Designing a minibinder against a phage terminase small subunit

The target was a putative phage terminase small subunit of the P27 family, from Bacillota. The sequence used may represent a single domain of the protein.

Target sequence: MTELEKLRKKIERAINKQMKEKKIDKHAHYKDLVKDYLSLWDIKNKLIQDIEFRGVSIKWSNGDSQGGYKKNESISELLKVNKQMLTILHDLGIRASDLKVVEEDEEL

The site was largely helical, with contributions from short strands and loops, and it mixed hydrophobic side chains with charged and polar ones. The starting binder was a 63-residue miniprotein that met this surface with two helices.

Starting binder: SDEYSEMIFGIIQILKDIKSRFEDYSSANGGELKEFIELILEELKEEYGMTEEELEEIEKEIQ

Modelled complex:
């Protein structure tokens, strides 16, 4: 199991724990929102990977004598995904800081 | 305590993750990391209306 897969499961468990405490864990709409959140989290990581592989500036050409660089569109998409993820957490009544997703020392 | 503070927290975590990846994978591309951070901060200011104080907070947390 990769580190990313381990983190995904920790996040899912943290969300499910909060939903159980709020007694909304079995409501179909809220379960759907959790699925959406985790799907956006997957997309967020793929956008980060794309920026890592293609860089922040993408070469373009529009003919033989015209070309340049443009901002990698994944940068703007990353911010949109982050905002949508926070909107979902808000709808669930969960704060991002309360998920206790810490990259280090969370496995003490 | 508000939704705005949660957005800043999320952005800081994303930037820390990317900083770690760039330092590990493309350490020879330190200029690209700086350009990435500048592009994010510019968009936060222009499209999300973040203040200079909020941008400085983000920069401080991701040194």
């Amino acid at each position: 199991m990769t580190e990313l897969e381990k983190l995904r499961k920790k996040i899912e468990r943290a969300i499910n724990k909060q939903m159980k405490e709020k007694k909304i864990d079995k409501h179909a709409h809220y379960k759907d929102l959790v699925k959406d959140y985790l799907s956006l989290w997957d997309i967020k990581n793929k956008l980060i990977q794309d920026i890592e592989f293609r860089g922040v500036s993408i070469k373009w050409s529009n003919g033989d004598s015209q070309g340049g660089y443009k901002k990698n569109e994944s940068i703007s998409e990353l911010l949109k995904v982050n905002k949508q993820m926070l909107t979902i957490l808000h709808d669930l009544g969960i704060r991002a800081s309360d998920l206790k997703v810490v990259e280090e020392d969370e496995e003490l | 305590s508000d939704e705005y503070s949660e957005m800043i927290f999320g952005i800081i975590q994303i930037l820390k993750d990317i900083k770690s990846r760039f330092e590990d994978y493309s350490s020879a591309n330190g200029g690209e990391l700086k350009e990435f951070i500048e592009l994010i901060l510019e968009e936060l200011k222009e499209e999300y209306g973040m203040t200079e104080e909020e941008l400085e907070e983000i920069e401080k947390e991701i040194q």

In the starting model, the binder's first helix ran from target R95, A96 and S97, past target L86 and N82, to target I48 and E52. Its second helix covered target V56, K71, I75 and L79. All structures and binding effects described here came from computation, not from experiment. Each step introduced one or two mutations into the incumbent, the best design up to that point, and was judged against it. Mutations always refer to the binder.

1. E6G and E35K together left predicted binding essentially unchanged. In the first helix, binder E6 had rested against target R95 and hydrogen-bonded to target A96 and S97, whereas glycine only grazed the surface. In the second helix, binder K35 still met target V56 but lacked the glutamate's hydrogen bond to target S57. The contacts did not explain why these losses cost so little, and the starting design remained the incumbent.

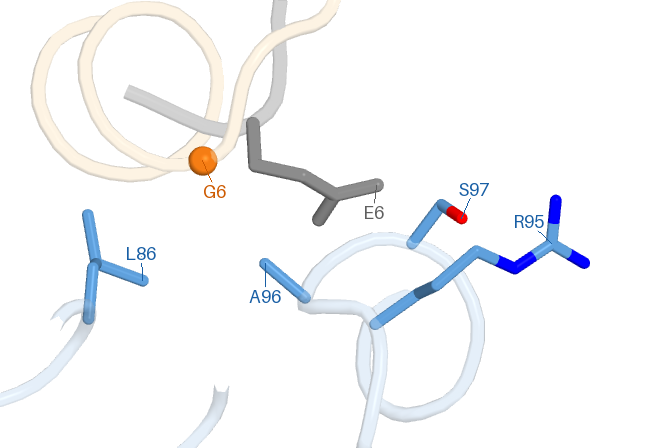
E6G near target L86, R95, A96 and S97, with the old side chain in gray, the new one in orange and target residues in blue. In every panel, a dashed line is a polar contact in that particular model; the text goes by what most predictions agree on, which may be fewer bonds.

2. With Y25H and L44F, the modelled interaction got weaker. Binder position 25, in the first helix, only brushed target E52 with either ring. In the second helix, binder F44 met target L79 as leucine had, but binder Y48 lost that same partner and binder E43 no longer lay against target S76. The bulkier phenylalanine may have disturbed its neighbours, although the effects of the two mutations could not be separated. Neither was kept.

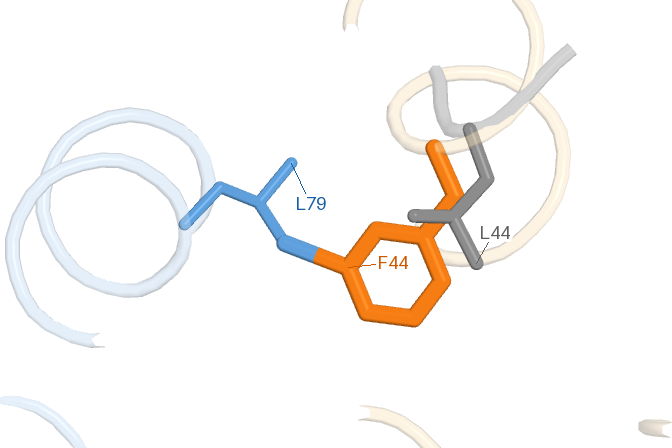
L44F beside target L79.

3. E6Q was predicted to strengthen binding, and it was carried forward. Binder Q6 preserved the contact with target R95 and the hydrogen bonds to the backbone of target A96 and S97, while a further bond to S97 was absent in this model. No new contact accounted for the gain. One possibility is that a neutral amide suited this spot because it is less costly to remove from water than a carboxylate.

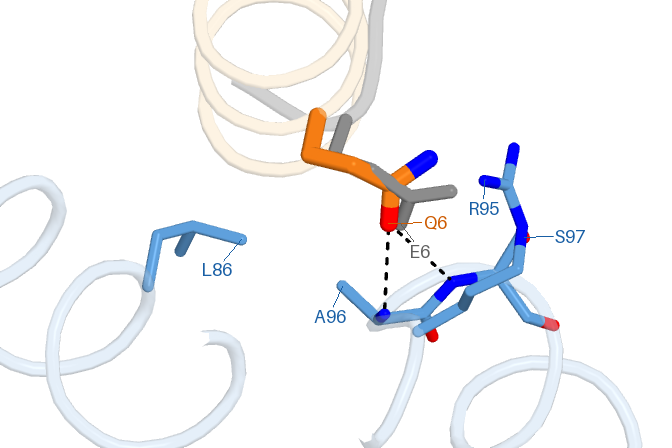
E6Q with target L86, R95, A96 and S97.

4. After D17H, predicted binding was reduced. Binder D17, in the first helix, had only skimmed target N45 and I48, and histidine settled more firmly against I48. However, binder R21 lost its own contact with target I48, and binder Y25 came away from target E52. The ring may have made its contact at its neighbours' expense, and the aspartate was retained.

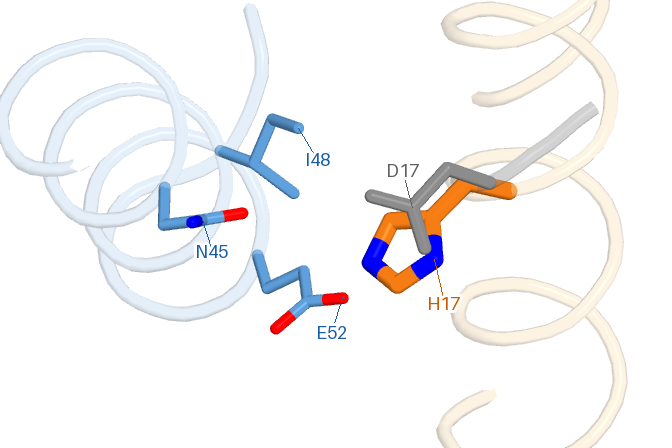
D17H near target N45, I48 and E52.

5. E32V made no appreciable difference to predicted binding. Binder E32, in the second helix, had lain against V56 in a target loop, which the shorter valine scarcely reached. Elsewhere, binder M7 gained a contact with target K83 and binder Y25 lost one with target E52. Placing a hydrophobic residue near another was apparently of little use without the reach to meet it, and the incumbent stood.

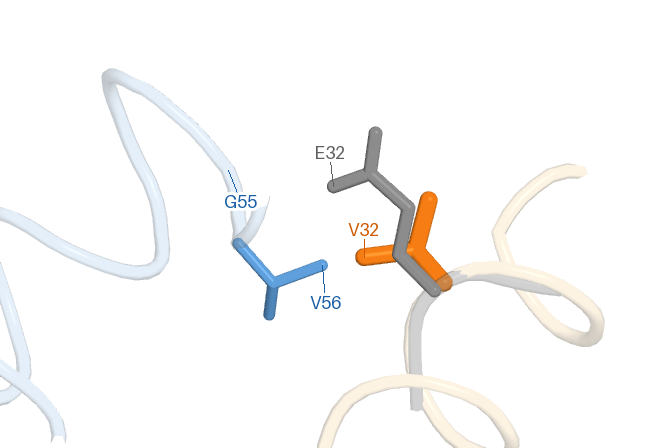
E32V beside target G55 and V56.

6. With N29R, the modelled interface improved. Binder N29, in the second helix, had made no lasting contact with the target, whereas arginine hydrogen-bonded to the backbone of target E52. Its length and its guanidinium donors probably let it reach a carbonyl that asparagine could not. Binder D17 also gained contact with target I48, while binder E3 left target H90. This design became the incumbent.

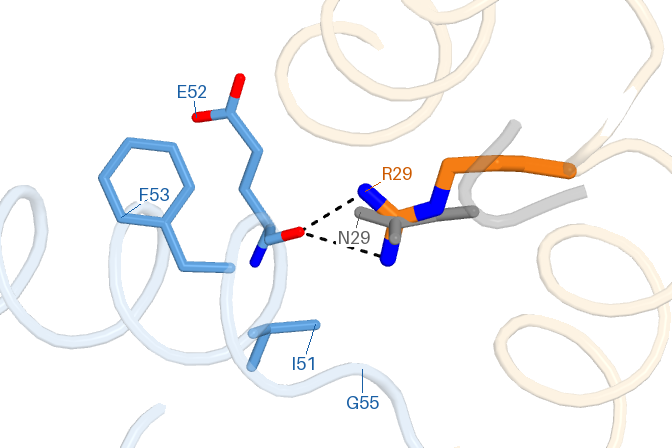
N29R with target I51, E52, F53 and G55.

7. F36Y was predicted to weaken binding. Binder F36, in the second helix, sat among target I51, V56 and I75, and tyrosine met the same residues, although binder D17 lost contact with target I48. The likely cost was the added hydroxyl, since a polar group in hydrophobic surroundings gives up water without finding a replacement partner. Phenylalanine stayed.

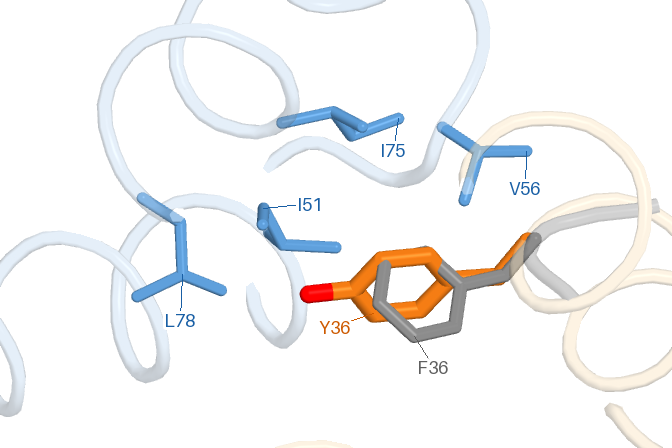
F36Y among target I51, V56, I75 and L78.

8. Y25F left predicted binding about where it was. Either ring at binder position 25 lay against target E52, suggesting that the hydroxyl contributed little. Nearby, binder F22 traded target I51 for target E52, and binder D17 slipped off target I48. The mutation was not adopted.

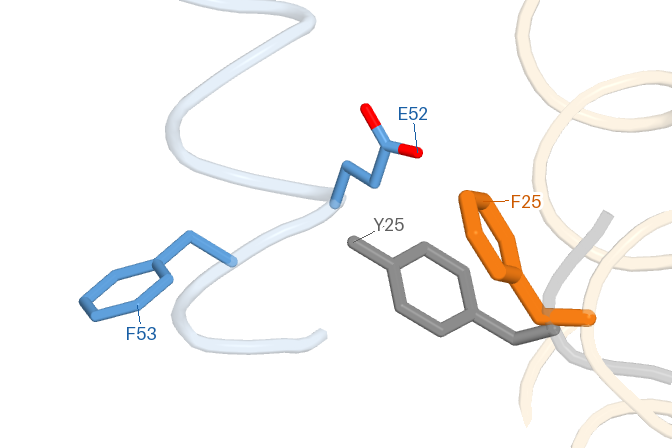
Y25F beside target E52 and F53.

9. When R21E and Y25H were combined, the modelled interface deteriorated. Binder R21, in the first helix, had stretched across target I48 and formed a salt bridge with target E52. Glutamate made only glancing contact with either and brought like charges close together. Binder H25 did gain a hydrogen bond to target E52. Charge reversal was the likelier cause of the loss, though this step did not isolate it, and both mutations were dropped.

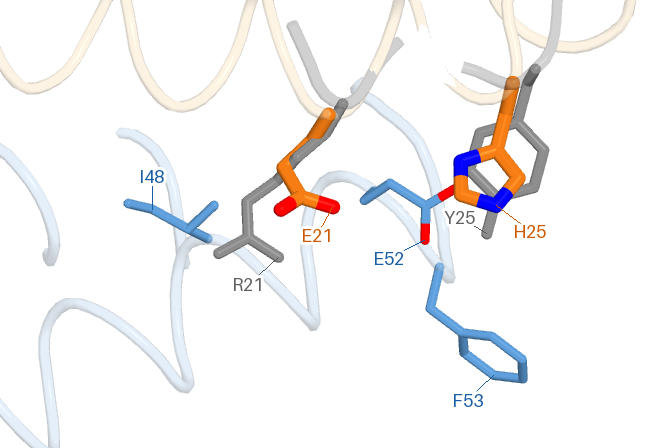
R21E and Y25H with target I48, E52 and F53.

10. Following Y25W, predicted binding was effectively unchanged. Tryptophan kept the tyrosine's contact with target E52 and added a hydrogen bond to it, but binder D17 and F22 parted from target I48 and I51, respectively. The gains and losses may have offset each other, and tyrosine remained in the incumbent.

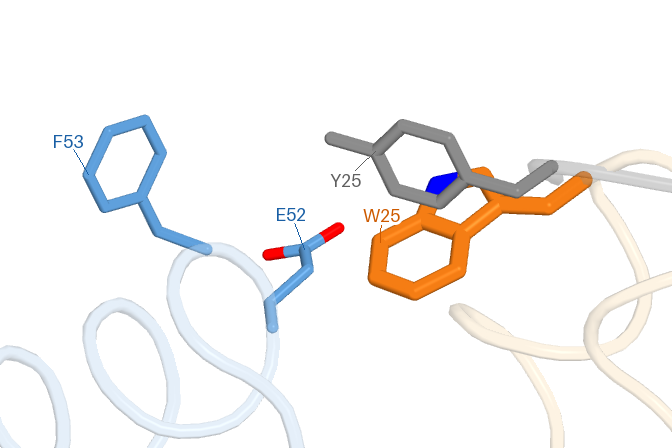
Y25W beside target E52 and F53.

11. R21H on its own made the modelled interaction weaker. Histidine touched target E52 and hydrogen-bonded to it, but the salt bridge was gone, and neither binder H21 nor binder D17 rested on target I48. Together with step 9, this suggested that arginine's charge and reach mattered, and that a shorter, mostly neutral side chain was a poor substitute. Arginine was retained.

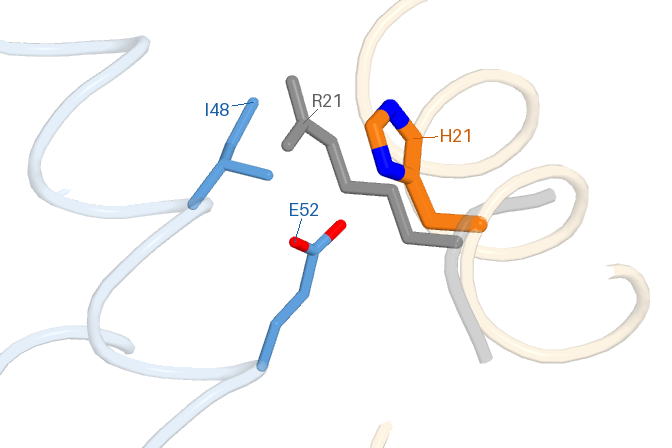
R21H near target I48 and E52.

12. With L39Y, predicted binding was stronger. In the incumbent, L39 in the binder's second helix had contacted only target K71. Tyrosine kept that contact, extended to target V56 and I75, and hydrogen-bonded to S57 in a target strand, although binder F22 lost target I51. The ring probably filled available space, and its hydroxyl, unlike the one in step 7, had a partner on the target. The mutation was carried forward.

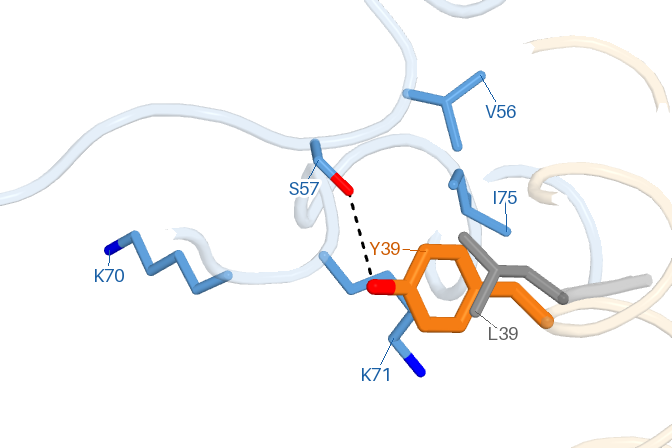
L39Y among target V56, S57, K70, K71 and I75.

13. Q13E had no clear effect on predicted binding. Binder Q13, in the first helix, had leaned against target K100, and glutamate turned that contact into a salt bridge. Ion pairs at a protein surface often yield little because water already stabilizes both charges, which may have been the case here. The incumbent kept its glutamine.

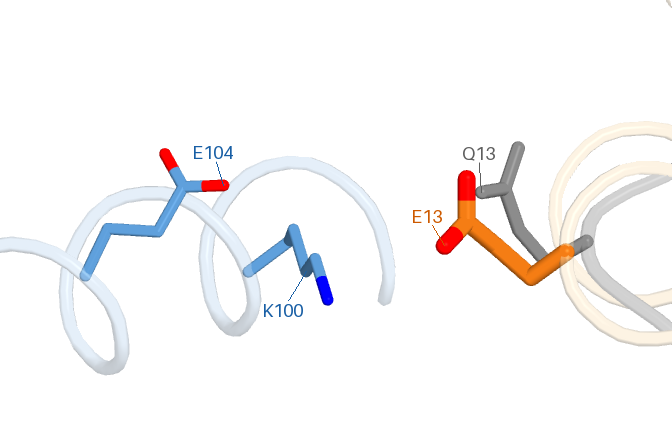
Q13E near target K100 and E104.

14. G10T and E35L together improved predicted binding. Binder G10, in the first helix, had hardly reached target N82, whereas threonine hydrogen-bonded to it and nestled against target L86. Binder L35 lost the glutamate's hydrogen bond to target S57 but offered target V56 a hydrophobic neighbour. Binder I11, I14 and D17 gave up contacts with target L79, K44 and I48, respectively. Either mutation, or both, could have supplied the gain, and both entered the incumbent.

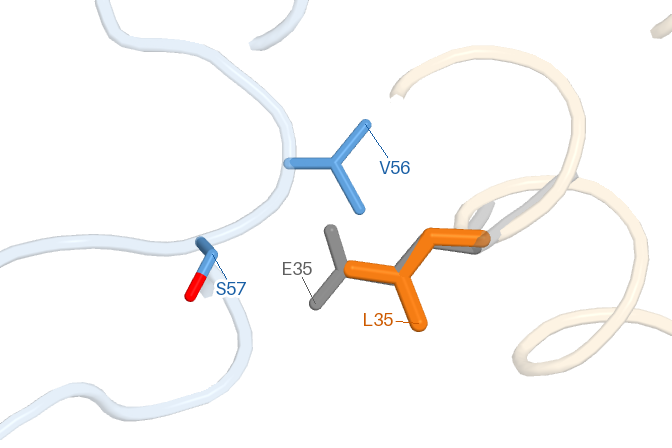
E35L beside target V56 and S57.

15. With R21S and L44F, the modelled interface deteriorated sharply. Binder S21 could hydrogen-bond to target E52 but supplied neither the salt bridge nor the contact with target I48. Binder F44 had no stable contact with the target, so target L79 lost this partner as well as binder Y48. Binder I18 also left target I51. Damage along both helices plausibly explained the size of the drop, though each mutation's share was unknown. The pair was discarded.

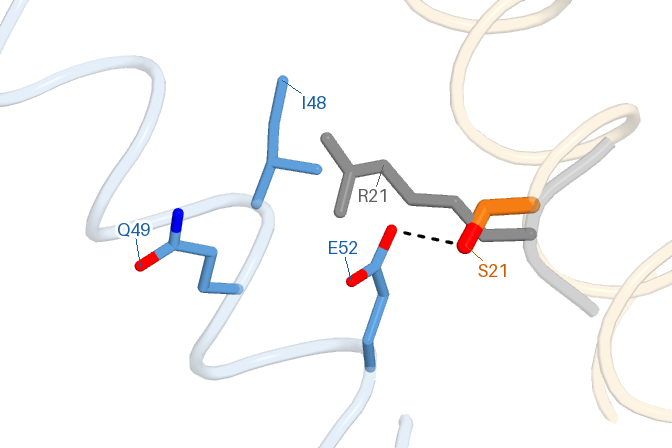
R21S with target I48, Q49 and E52.

16. L44R made predicted binding much weaker. Arginine still lay against target L79, and a salt bridge appeared between binder E47 and target K83, but binder M7, I18 and Y48 lost contact with target K83, I48 and L79, respectively. A charged group was probably ill suited to this hydrophobic spot. Binder Y48 had also left target L79 in both designs containing L44F, suggesting that larger side chains disrupted the local fit. Leucine stayed.

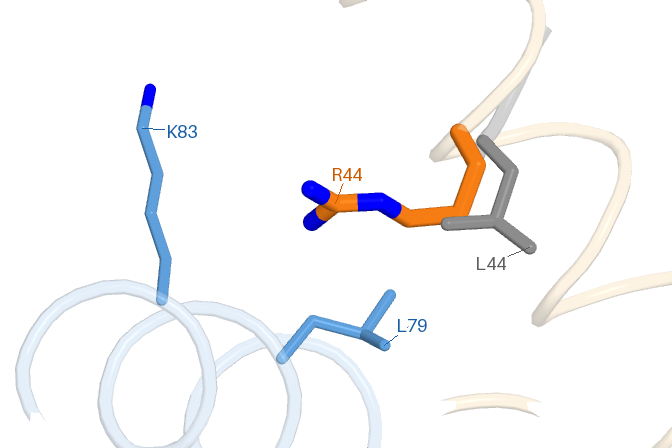
L44R near target L79 and K83.

17. Y25F, tried again on the newer incumbent, left predicted binding much the same. This time phenylalanine made no persistent contact with the target, whereas tyrosine had rested on target E52. That contact therefore seemed to contribute little, and the incumbent was not replaced.

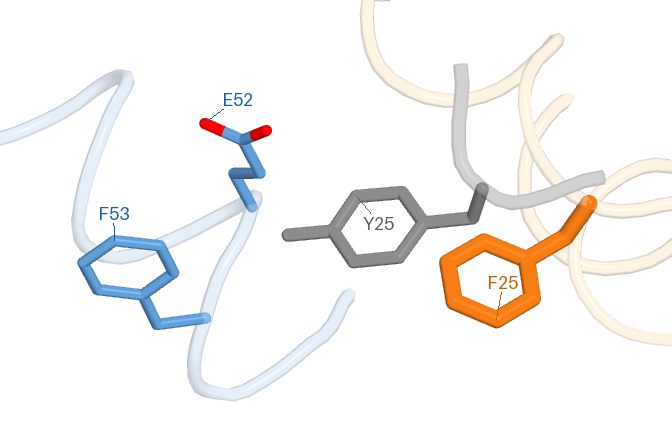
Y25F with target E52 and F53.

18. After I14F, the modelled interaction got weaker. Binder I14, in the first helix, had fitted against target L78 and N82. Phenylalanine kept both and also reached target L79, but binder M7 lost target K83 and binder I18 lost target I51. The larger ring may have propped the helix away from the surface on either side of it. Isoleucine was retained.

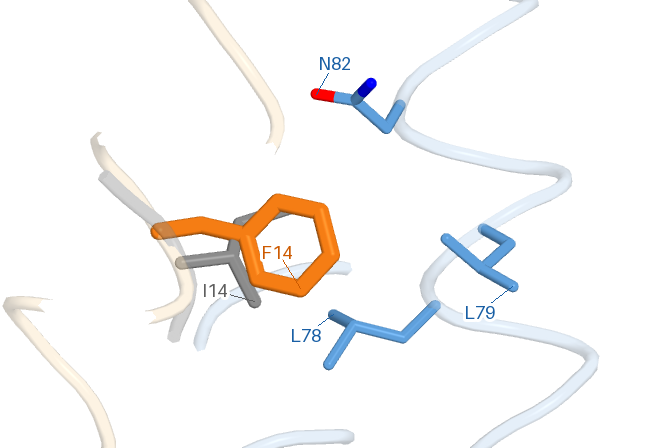
I14F among target L78, L79 and N82.

The best design overall was the one made in step 14. It carried E6Q, G10T, N29R, E35L and L39Y, and its predicted binding was far stronger than that of the starting binder, with a confidently modelled interface.

Final binder: SDEYSQMIFTIIQILKDIKSRFEDYSSARGGELKLFIEYILEELKEEYGMTEEELEEIEKEIQ

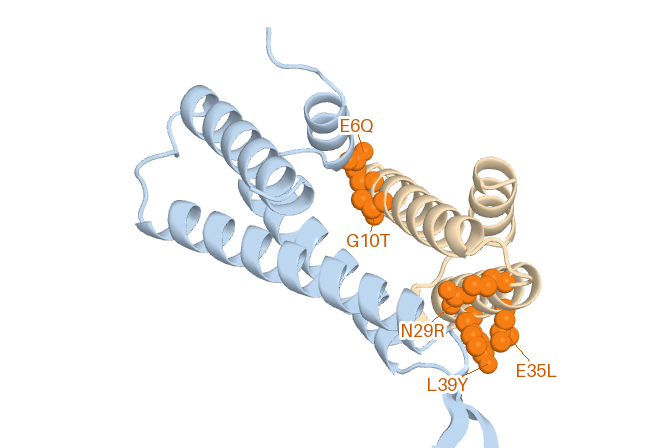
The whole final complex, with the target in pale blue, the binder in pale orange and the side chains that differ from the start as orange spheres.

Taken together, the predictions favored a closely fitted hydrophobic centre. Binder F36 lay among target I51, V56 and I75, binder I14 against target L78 and N82, and binder L44 against target L79. Phenylalanine was preferred to tyrosine at position 36, and the aliphatic residues at positions 14 and 44 to the larger replacements tried. Binder I18, I40 and Y48 extended this surface, and binder E43 paired with target K71, but these positions were never varied.

Around that centre, the predictions favored side chains able to reach a specific polar partner. These were arginine at binder position 21 for the salt bridge with target E52, arginine at 29 for that residue's backbone, and glutamine at 6 for the backbone of target A96 and S97. Tyrosine was favored at binder position 39, spanning target V56, K71 and I75, although its hydrogen bond to target S57 was absent from the final model. Binder T10 and L35 were supported only as a pair, while binder positions 13, 25 and 32 tolerated the single mutations tried without benefiting from them.

The predictions argued against replacing binder R21, putting histidine at binder position 17, adding a hydroxyl at 36, and adding bulk at 14 or bulk and charge at 44. A new contact was not enough to improve predicted binding, and it had to be weighed against what the neighbouring residues lost.